# Antibody substitutions at a charged and aromatic site on a thioredoxin family protein

The site on this thioredoxin family protein from Halocynthiibacter posed a mixed chemical problem. Tryptophans and a cysteine pair lay among aspartates, lysines and arginines, so a binder had to cover nonpolar surface while accommodating charges of both signs. Predicted structures and their computed interface quality underlay every outcome; nothing was measured.

Target sequence: MKRRDFIAGAILAVSLPFAAISGETVEYKPGLVDEALAEGKTVFVDFGTDWCTTCAAQKRAVEALRDENPAYDDAITFVYVNWDQYSKDALSKRLKIPRRSVLVALRGNTEIGRVTLGTSKKEIKALLDAALASS

Starting antibody Fv: VH: EVKLVESGGGLVKPGGSLKLSCAASGFTISSTAISWVRQTPEKRLEWVATISIDGSSTYSLDSVKGRFTFFRDNARNTLYLQMSSLRSEDTAMYFCSRLDDDIGPVYWGQGTLVTVSS VL: DVLMTQTPLSLPVGLGDQASISCRSSQSLLHYEGYIFLEWYLQKPGQSPKLLIYKASDRASGVPDRFSGSGSGTDFTLKISRVEAEDLGVYYCFQNLQPLFTFGGGTKLEIK

This is the structural model for those sequences.
């Protein structure tokens, strides 16, 4: 059954454990990524905005790839960081995120890779596959 | 070829209402963020609003919040600006513009003039 | 909001002269590792604004090399090495770091 029926419960994004939701993208709050990494999870982070066309193209590519290969959702925690709100946050500073339209894969204390401005499905798949292999 | 055509401007009394249109061609309006920019008689450019790509959010001037409503008609490939409670300071040439996310507004229409006076 | 301050407001020049326009932002437009969210636009009489410079120094397609942009952080300059009649109009700096985006107050380039 589809988990989209639970979307009406916006409070669920706060109370949901990272391991409980397949096919979802978690909205970032300070500390969320670090907690997931400390739990041994592989985290895929989208730094974007809702008005940015490159951000939207990256999101569509990621969603298409997740639909094609369920292993990504099984192994990877997907997090959306709103750039307008969090561009100066500690996470953005630590990762030296230069602008919106950046995708980053993380595990433990290691950055697996990133895509800056790239929208091609091939380039984004390479990052997702590297994240999967590290899981 | 990307084109934007504004229409619906005119003379209106303070407190009145007016509906502007931005007809787009050469791209699908539902795949982009579209913005309204106005130029005052003093030649100041003010960013009035940006509508998010899915239409769920609007980023607008505080001075127009509650008075201006922004919406799309995807079937007509047209963005609308419904203005109400108009004030003399809303007098301006109104442009719609398309952002490219790496570069600011590259595509502009010709503008439509709104004059608010008694 | 990011305030954008342009000087001068009016710049009378002779044809063939160099022109220089300054723009200052109330906060840095350089984000960490090198993207600069500063642009320059020219509005000729009766026209909509047209992009000249993006990323503080990159010329838009079709813009002559007599136009050059420089600066980083909060201080930016547009230079025109040899002013031509077609360069007359109002110049605006613009930040696209975050909504709401903002323009400078404009600089009118005119023949003295």
């Amino acid at each position: 059954m589809k988990r989209r029926d639970f979307i009406a419960g916006a409070i669920l994004a706060v109370s949901l454990p990272f391991a409980a939701i397949s096919g979802e993208t978690v909205e970032y709050k300070p500390g969320l990524v670090d907690e997931a990494l400390a739990e041994g999870k592989t985290v895929f982070v989208d730094f974007g905005t809702d008005w940015c066309t490159t951000c939207a193209a990256q999101k569509r590519a990621v969603e298409a790839l997740r639909d094609e290969n369920p292993a990504y959702d099984d192994a990877i925690t997907f997090v959306y960081v709103n750039w307008d709100q969090y561009s100066k946050d500690a996470l953005s500073k630590r990762l030296k995120i230069p602008r919106r339209s950046v995708l980053v894969a993380l595990r433990g204390n290691t950055e697996i890779g990133r895509v800056t401005l790239g929208t091609s499905k091939k380039e984004i798949k390479a990052l997702l596959d590297a994240a999967l292999a590290s899981s | 070829e990307v084109k934007l055509v504004e229409s619906g401007g005119g003379l209106v009394k303070p407190g009145g209402s007016l509906k502007l249109s931005c007809a787009a061609s050469g791209f699908t309006i539902s795949s982009t963020a579209i913005s309204w920019v106005r130029q005052t008689p003093e030649k100041r450019l003010e960013w009035v609003a940006t509508i998010s790509i899915d239409g769920s959010s609007t980023y607008s001037l505080d001075s127009v919040k509650g008075r201006f409503t922004f919406f799309r008609d995807n079937a007509r490939n047209t963005l609308y600006l419904q203005m109400s409670s108009l004030r003399s300071e809303d007098t301006a040439m109104y442009f719609c513009s398309r952002l490219d996310d790496d570069i600011g507004p590259v595509y502009w229409g010709q503008g439509t003039l709104v004059t608010v006076s008694s | 909001d990011v305030l954008m301050t342009q000087t001068p407001l009016s710049l009378p020049v002779g044809l063939g002269d160099q022109a220089s326009i300054s723009c200052r932002s109330s906060q840095s437009l350089l984000h960490y590792e090198g993207y600069i969210f500063l642009e320059w636009y020219l509005q000729k009489p009766g026209q909509s604004p047209k992009l000249l410079i993006y990323k503080a120094s990159d010329r838009a397609s079709g813009v002559p090399d007599r136009f050059s942009g420089s600066g980083s952080g909060t201080d930016f300059t547009l230079k025109i090495s040899r002013v031509e009649a077609e360069d007359l109009g109002v110049y605006y700096c613009f930040q696209n770091l975050q909504p709401l985006f903002t323009f400078g107050g404009g600089t009118k380039l005119e023949i003295k």

HC and LC mark the antibody's heavy and light chains, each numbered sequentially; residues with neither label belong to the target. Each step was compared with the parent sequence, the best design up to that point.

Step 1. HC aspartate 102, which formed a salt bridge with Arg99 from CDR-H3, was changed to glutamate. The substitution roughly matched the parent sequence in predicted binding and was not kept. The longer acid gave up the bridge and rested against Leu117, suggesting that this ion pair was dispensable or readily offset.

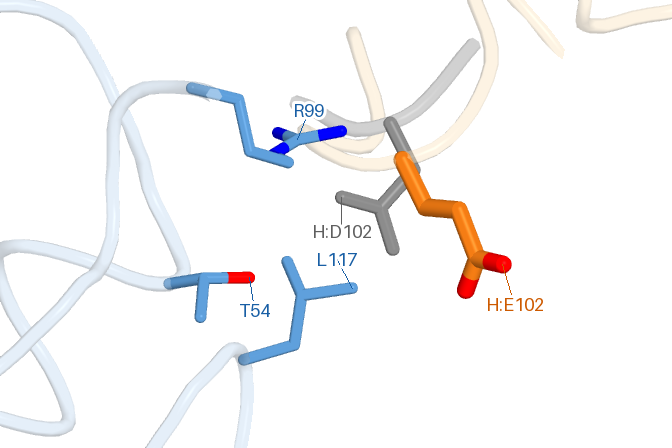
HC aspartate 102 to glutamate near Thr54, Arg99 and Leu117, with old side chains gray, new ones orange and target residues blue in all close-ups. Throughout, dashed lines are the polar contacts of just the one model drawn; a bond that most other predictions lack is treated as absent in the text.

Step 2. The substitutions were HC serine 52 to asparagine, tyrosine 59 to proline and aspartate 102 to threonine. In CDR-H2, the serine had touched Asp50, while the tyrosine hydrogen-bonded to it and contacted Trp51; the aspartate had paired with Arg99. Looser binding was predicted, and the set was discarded. HC Asn52 still met Asp50, but HC Pro59 made no stable contact and HC Thr102 only grazed the target. HC Ser57 also lost its hydrogen bond to Asp50, making reduced support for that carboxylate a plausible cause.

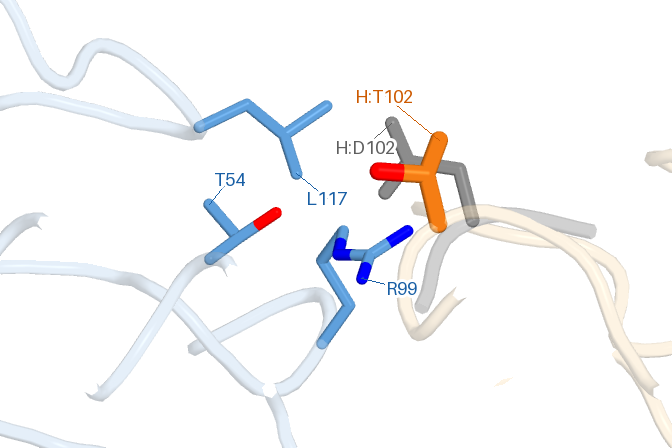
HC aspartate 102 to threonine beside Thr54, Arg99 and Leu117.

Step 3. HC alanine 33 to leucine was combined with LC glutamine 27 to glutamate and glutamine 98 to tyrosine. The alanine had contacted Trp51, LC Gln27 had no steady partner, and LC Gln98 had brushed Asp84. The modelled interaction was weakened, so the parent sequence stayed. LC Glu27 formed a salt bridge with Lys88, and LC Tyr98 met Ser87 and Lys88. However, the antibody shifted, perhaps to fit leucine against Trp51, and HC Ile53 lost its backbone hydrogen bond to Asp50.

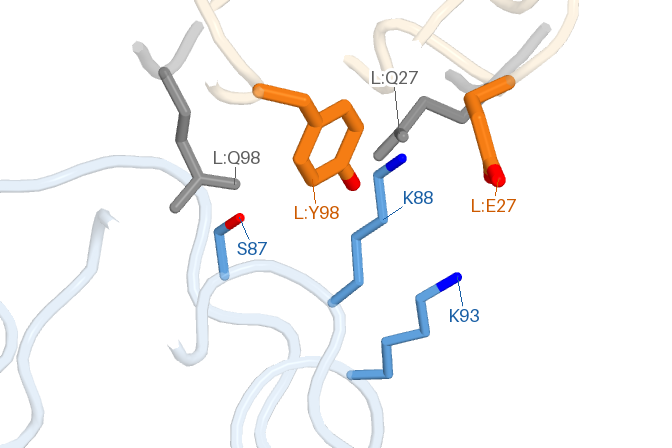
LC glutamine 98 to tyrosine and glutamine 27 to glutamate near Ser87, Lys88 and Lys93, with the old binder overlaid on the new pose.

Step 4. This step introduced HC serine 31 to threonine, HC threonine 50 to valine and LC tyrosine 32 to phenylalanine. The HC residues had lightly touched Thr53 and Trp51, respectively, and the tyrosine had lain against Lys93 and Lys96. The variant behaved in prediction much like the parent sequence and was not adopted. HC Thr31 reached Arg60, HC Val50 met Trp51, and LC Phe32 contacted Ser92 and Lys93, apparently an even exchange.

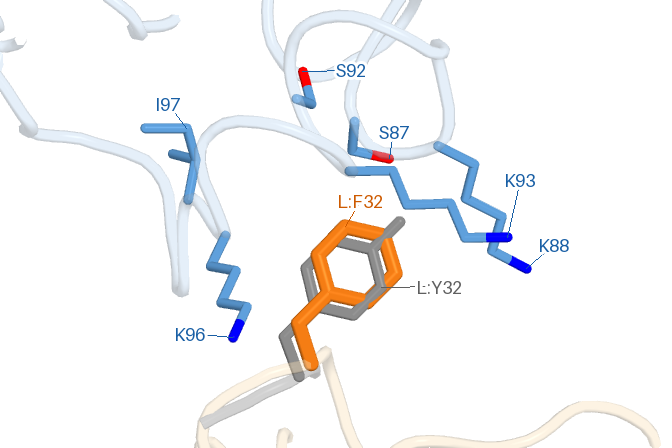
LC tyrosine 32 to phenylalanine near Ser92, Lys93 and Lys96.

Step 5. CDR-L1 received LC histidine 31 to glutamate, glycine 34 to aspartate and phenylalanine 37 to tyrosine. The histidine had contacted Trp83, Ser87 and Pro98, hydrogen-bonding to the Ser87 backbone; the glycine had no stable contact, and the phenylalanine had rested on Arg99. The set severely impaired predicted binding and was dropped. LC Glu31 hydrogen-bonded to Trp83 and Ser87, LC Asp34 found no partner, and LC Tyr37 met Arg100. Partly burying polar groups may have been costly, although the contacts did not explain so large a loss.

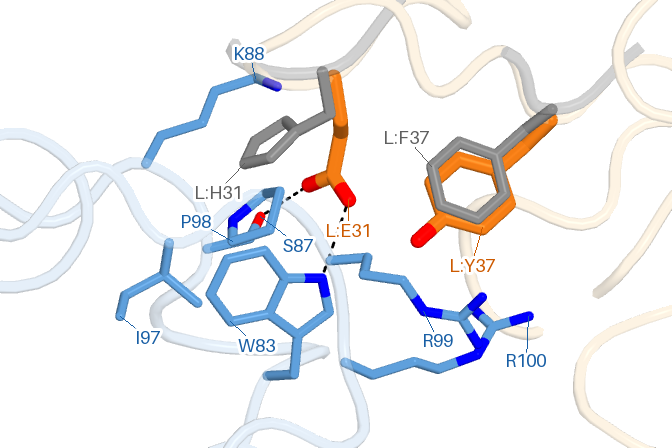
LC histidine 31 to glutamate and phenylalanine 37 to tyrosine near Trp83, Ser87, Arg99 and Arg100.

Step 6. LC phenylalanine 37, which lay against Arg99, was changed to aspartate. The computed interaction weakened, and the phenylalanine was retained. The aspartate formed a salt bridge with Arg99, but LC His31 lost its Trp83 contact and moved its hydrogen bond from Ser87 to Pro98. An ion pair appeared to be a poor replacement for the ring's packing.

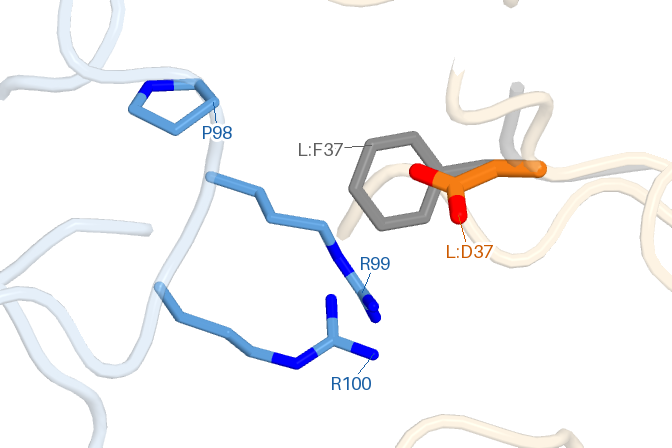
LC phenylalanine 37 to aspartate beside Pro98, Arg99 and Arg100.

Step 7. HC serine 31 to glutamine accompanied LC histidine 31 to methionine and tyrosine 32 to methionine. The serine had skimmed Thr53, the histidine had engaged Trp83, Ser87 and Pro98, and the tyrosine had contacted Lys93 and Lys96. The set outperformed the parent sequence in predicted binding and replaced it. HC Gln31 reached Arg60, LC Met31 met Trp83, LC Met32 met Lys93, and LC Phe37 gained Arg100. Flexible, nonpolar methionines may have suited the indole and the lysine's hydrocarbon stem, although no substitution was isolated.

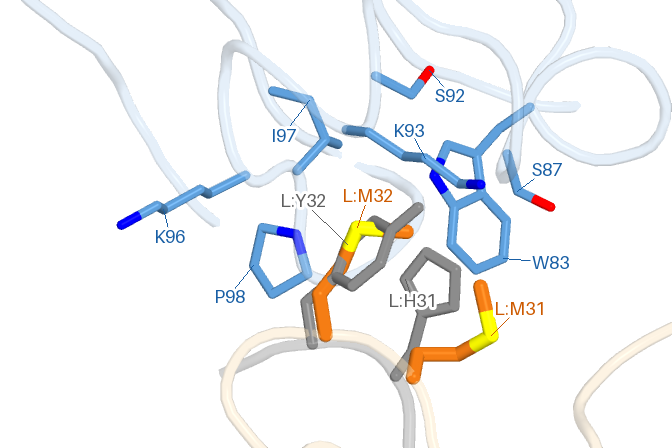
LC histidine 31 to methionine and tyrosine 32 to methionine near Trp83, Ser87, Lys93 and Lys96.

Step 8. The substitutions were HC leucine 99 to histidine, LC glutamate 33 to lysine and LC phenylalanine 101 to valine. In this parent sequence, the leucine had grazed Thr53, the glutamate had contacted Lys96 and Pro98, and the phenylalanine had met Trp51. Much looser binding was predicted, and the set was rejected. No reliable pose emerged, leaving repulsion near Lys96 and reduced cover for Trp51 as untested explanations.

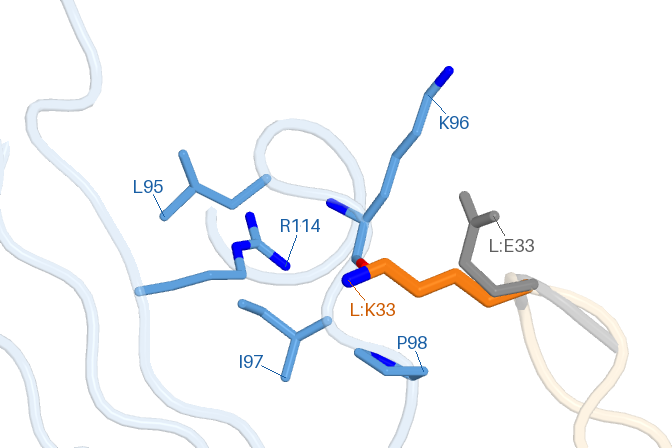
LC glutamate 33 to lysine near Lys96 and Pro98, with the variant overlaid on the earlier pose.

Step 9. HC serine 57 to asparagine and aspartate 101 to glycine were joined by LC phenylalanine 101 to tyrosine. The serine had brushed Asp50, the aspartate had hydrogen-bonded to Thr54, and the phenylalanine had contacted Trp51. The modelled interaction was greatly weakened, and nothing was kept. LC Tyr101 retained Trp51 and added a hydrogen bond to Asp84, but HC Asn57 and Gly101 made only marginal contact. Removing the carboxylate from the start of the Thr53–Ala56 helical stretch was the likeliest cause, since helix amino ends favor negative charge.

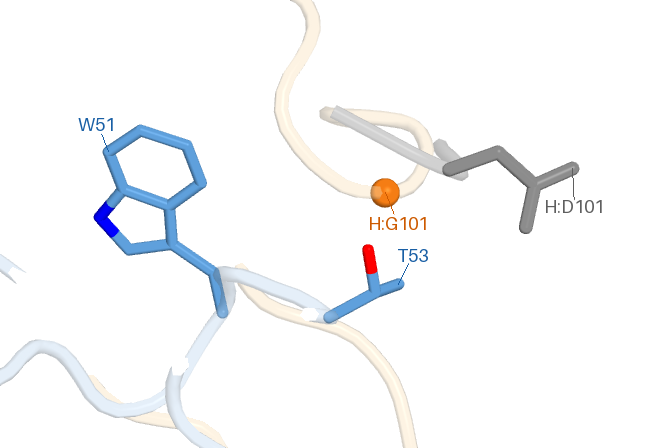
HC aspartate 101 to glycine near Trp51 and Thr53, with the old binder overlaid on the new pose.

Step 10. LC phenylalanine 37, now contacting Trp83, Arg99 and Arg100, was changed to tryptophan. The variant behaved as a poorer predicted binder and was discarded. The indole kept Arg99 and hydrogen-bonded to the Pro98 backbone, but lost Trp83 and Arg100, while LC Glu33 left Lys96 and Pro98. Despite some gains elsewhere, the larger ring seemed to fit less well.

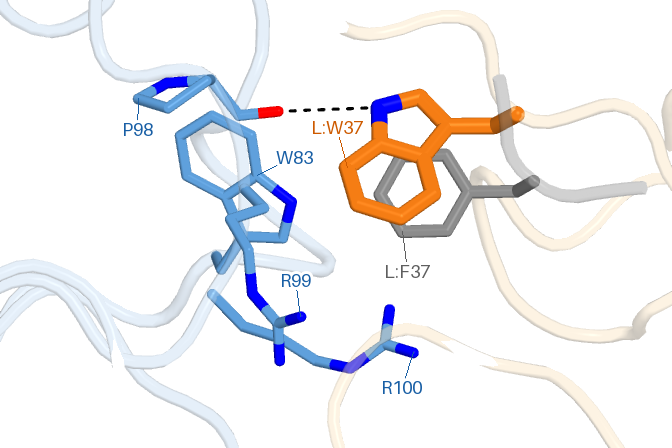
LC phenylalanine 37 to tryptophan among Trp83, Pro98, Arg99 and Arg100.

Step 11. This step combined HC aspartate 100 to serine, HC aspartate 102 to tyrosine and LC proline 99 to aspartate. HC Asp100 had no steady partner, HC Asp102 had skimmed Arg99 and Leu117, and the proline had rested on Trp51. The set sharply impaired predicted binding and was dropped. The complex could not be modelled confidently, although placing an acid near Trp51 and Asp84 might have contributed.

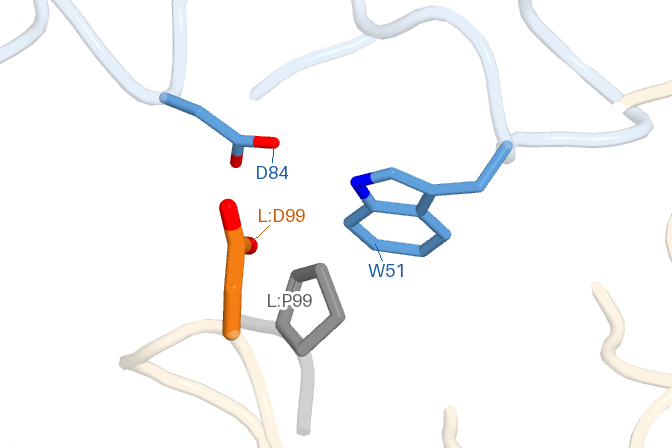
LC proline 99 to aspartate near Trp51 and Asp84, with the variant overlaid on the earlier pose.

Step 12. HC serine 52, which lay against Asp50, was changed to glycine. The computed interaction weakened, so the serine stayed. Glycine made no stable contact, HC Tyr59 lost both its packing and its hydrogen bond with Asp50, and HC Thr32 left Thr53. The small side chain had probably helped organize CDR-H2 around the carboxylate.

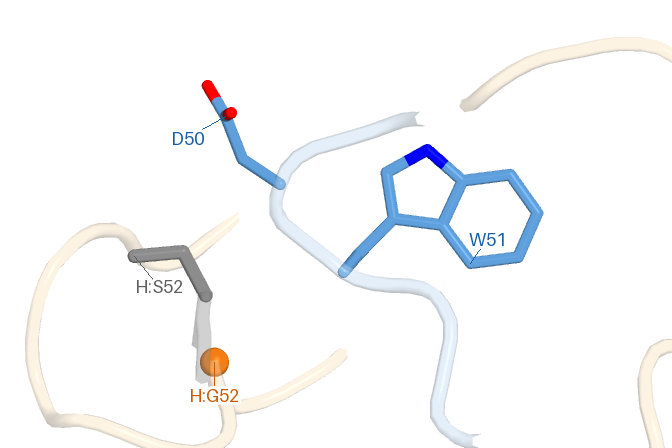
HC serine 52 to glycine beside Asp50 and Trp51.

Step 13. LC asparagine 96, whose backbone hydrogen-bonded to Arg100 from CDR-L3, was changed to aspartate. The variant outperformed the parent sequence in predicted binding and succeeded it. The hydrogen bond remained and a salt bridge to Arg100 appeared, while LC Met32 gained Ile97 and Pro98 and LC Glu33 and Phe37 shed some contacts. The benefit probably came from adding complementary charge with almost no change in shape.

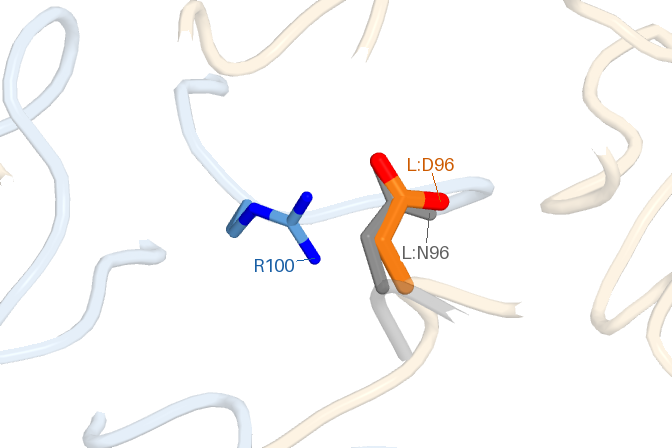
LC asparagine 96 to aspartate beside Arg100.

Step 14. HC alanine 33 to methionine was introduced with LC phenylalanine 37 to tryptophan and proline 99 to glycine. The alanine's backbone had hydrogen-bonded to Thr53, the phenylalanine had contacted Trp83 and Arg99, and the proline had met Trp51. Far looser binding was predicted, and the set was rejected. HC Met33 kept the hydrogen bond and touched Trp51, LC Trp37 exchanged Trp83 for Arg100, and LC Gly99 left Trp51 for a backbone hydrogen bond to Asp84. Disturbed packing at both target tryptophans may have compounded the penalty seen in step 10.

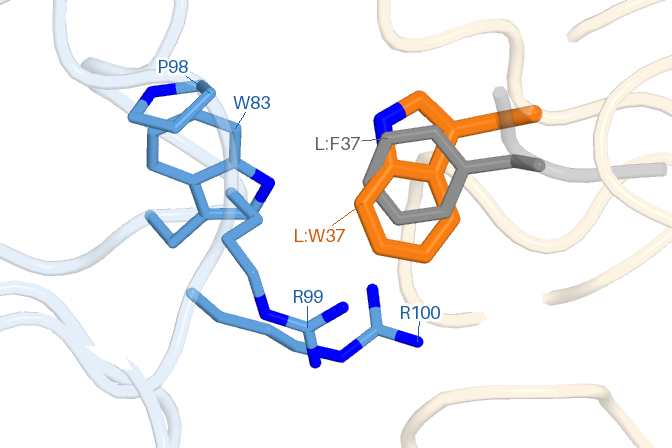
LC phenylalanine 37 to tryptophan near Trp83, Pro98, Arg99 and Arg100.

Step 15. The substitutions were HC isoleucine 103 to lysine, LC glycine 34 to aspartate and LC aspartate 58 to asparagine, all at positions without stable target contact. The modelled interaction was strengthened, and the variant became the parent sequence. Of the three, only LC Asp34 reached the target, at Pro98, which LC Met31 and Tyr35 now also contacted. CDR-L1 may have settled more closely around that proline, but credit could not be assigned, and the same aspartate had appeared in the unfavorable set of step 5.

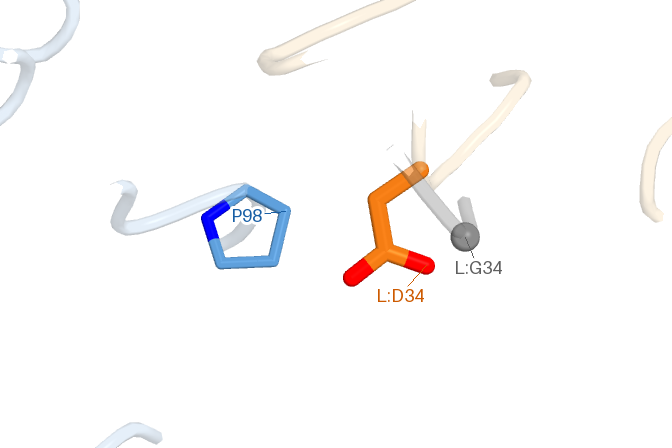
LC glycine 34 to aspartate beside Pro98.

Step 16. HC aspartate 101 to glutamate was combined with LC methionine 31 to glutamate and proline 99 to lysine. The aspartate had contacted Cys52 and hydrogen-bonded to Thr53 and Thr54 and, through its backbone, to Arg99 and Arg100. The methionine had touched Trp83 and Pro98, and the proline Trp51. The variant behaved as a weaker predicted binder and was not kept. Salt bridges formed from HC Glu101 to both arginines, LC Glu31 to Lys88 and LC Lys99 to Asp84. They apparently failed to repay the lost threonine hydrogen bonds, which the shorter acid had been positioned to make.

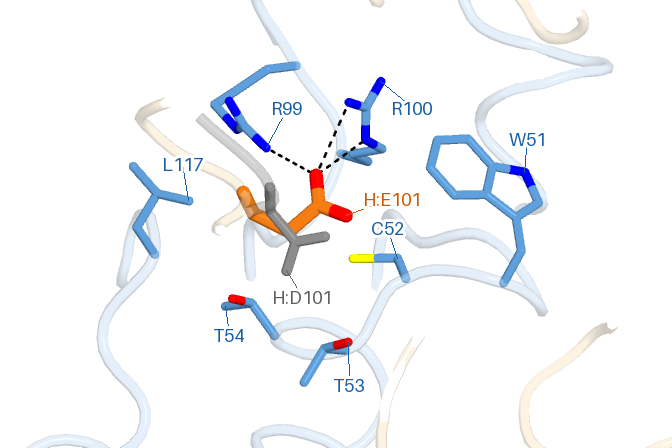
HC aspartate 101 to glutamate near Cys52, Thr53, Thr54, Arg99 and Arg100.

Step 17. HC tyrosine 59 to glutamine accompanied LC phenylalanine 37 to aspartate and phenylalanine 101 to isoleucine. The tyrosine had engaged Asp50 and Trp51, LC Phe37 had contacted Trp83 and Arg99, and LC Phe101 had met Trp51. The set greatly impaired predicted binding and was discarded. No dependable pose was obtained, plausibly because three aromatic rings had been removed from around the target's tryptophans.

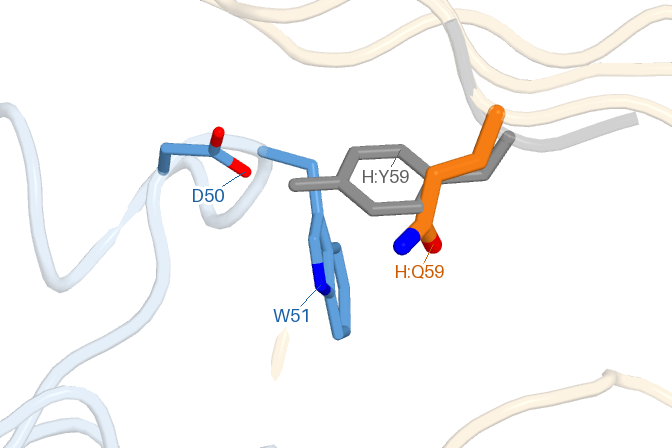
HC tyrosine 59 to glutamine near Asp50 and Trp51, with the variant overlaid on the earlier pose.

The best design came from step 15 and also carried the substitutions from steps 7 and 13. Its interface was modelled confidently, and its predicted binding far exceeded that of the starting antibody.

Final sequence: VH: EVKLVESGGGLVKPGGSLKLSCAASGFTISQTAISWVRQTPEKRLEWVATISIDGSSTYSLDSVKGRFTFFRDNARNTLYLQMSSLRSEDTAMYFCSRLDDDKGPVYWGQGTLVTVSS VL: DVLMTQTPLSLPVGLGDQASISCRSSQSLLMMEDYIFLEWYLQKPGQSPKLLIYKASNRASGVPDRFSGSGSGTDFTLKISRVEAEDLGVYYCFQDLQPLFTFGGGTKLEIK

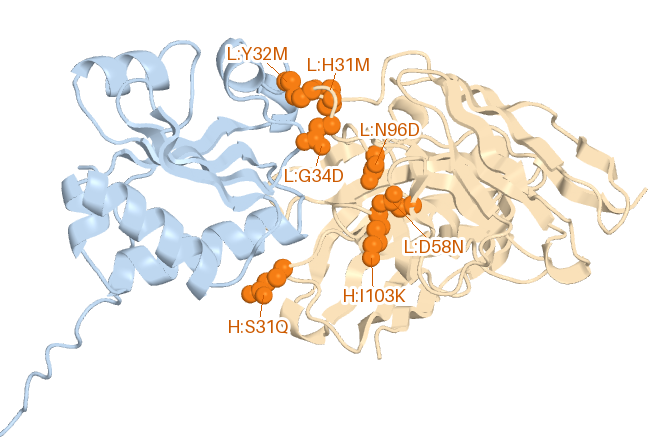
The final complex, with the target pale blue, the binder pale orange and side chains differing from the start as orange spheres.

The predictions favored close packing around the target's tryptophans: HC Ala33, Ile53 and Tyr59 with LC Pro99 and Phe101 at Trp51, and LC Met31 and Phe37 at Trp83. Asp50 was best served by HC Ser52, the HC Tyr59 hydroxyl and the HC Ile53 backbone. Short acids suited two places, HC 101 against Thr53 and Thr54 and LC 96 against Arg100. Flexible, nonpolar side chains at LC 31 and 32 were compatible with the surface around Pro98, although that evidence came from a combined substitution.

The predictions disfavored glycine at HC 52 and either aspartate or tryptophan at LC 37. Sets that enlarged HC Ala33 or replaced HC Tyr59, HC Asp101, LC Pro99 or LC Phe101 also fared poorly, with individual blame unresolved. Added charge was most clearly favored where it preserved an existing fit, whereas salt bridges gained at the expense of packing or hydrogen bonds accompanied weaker predicted binding.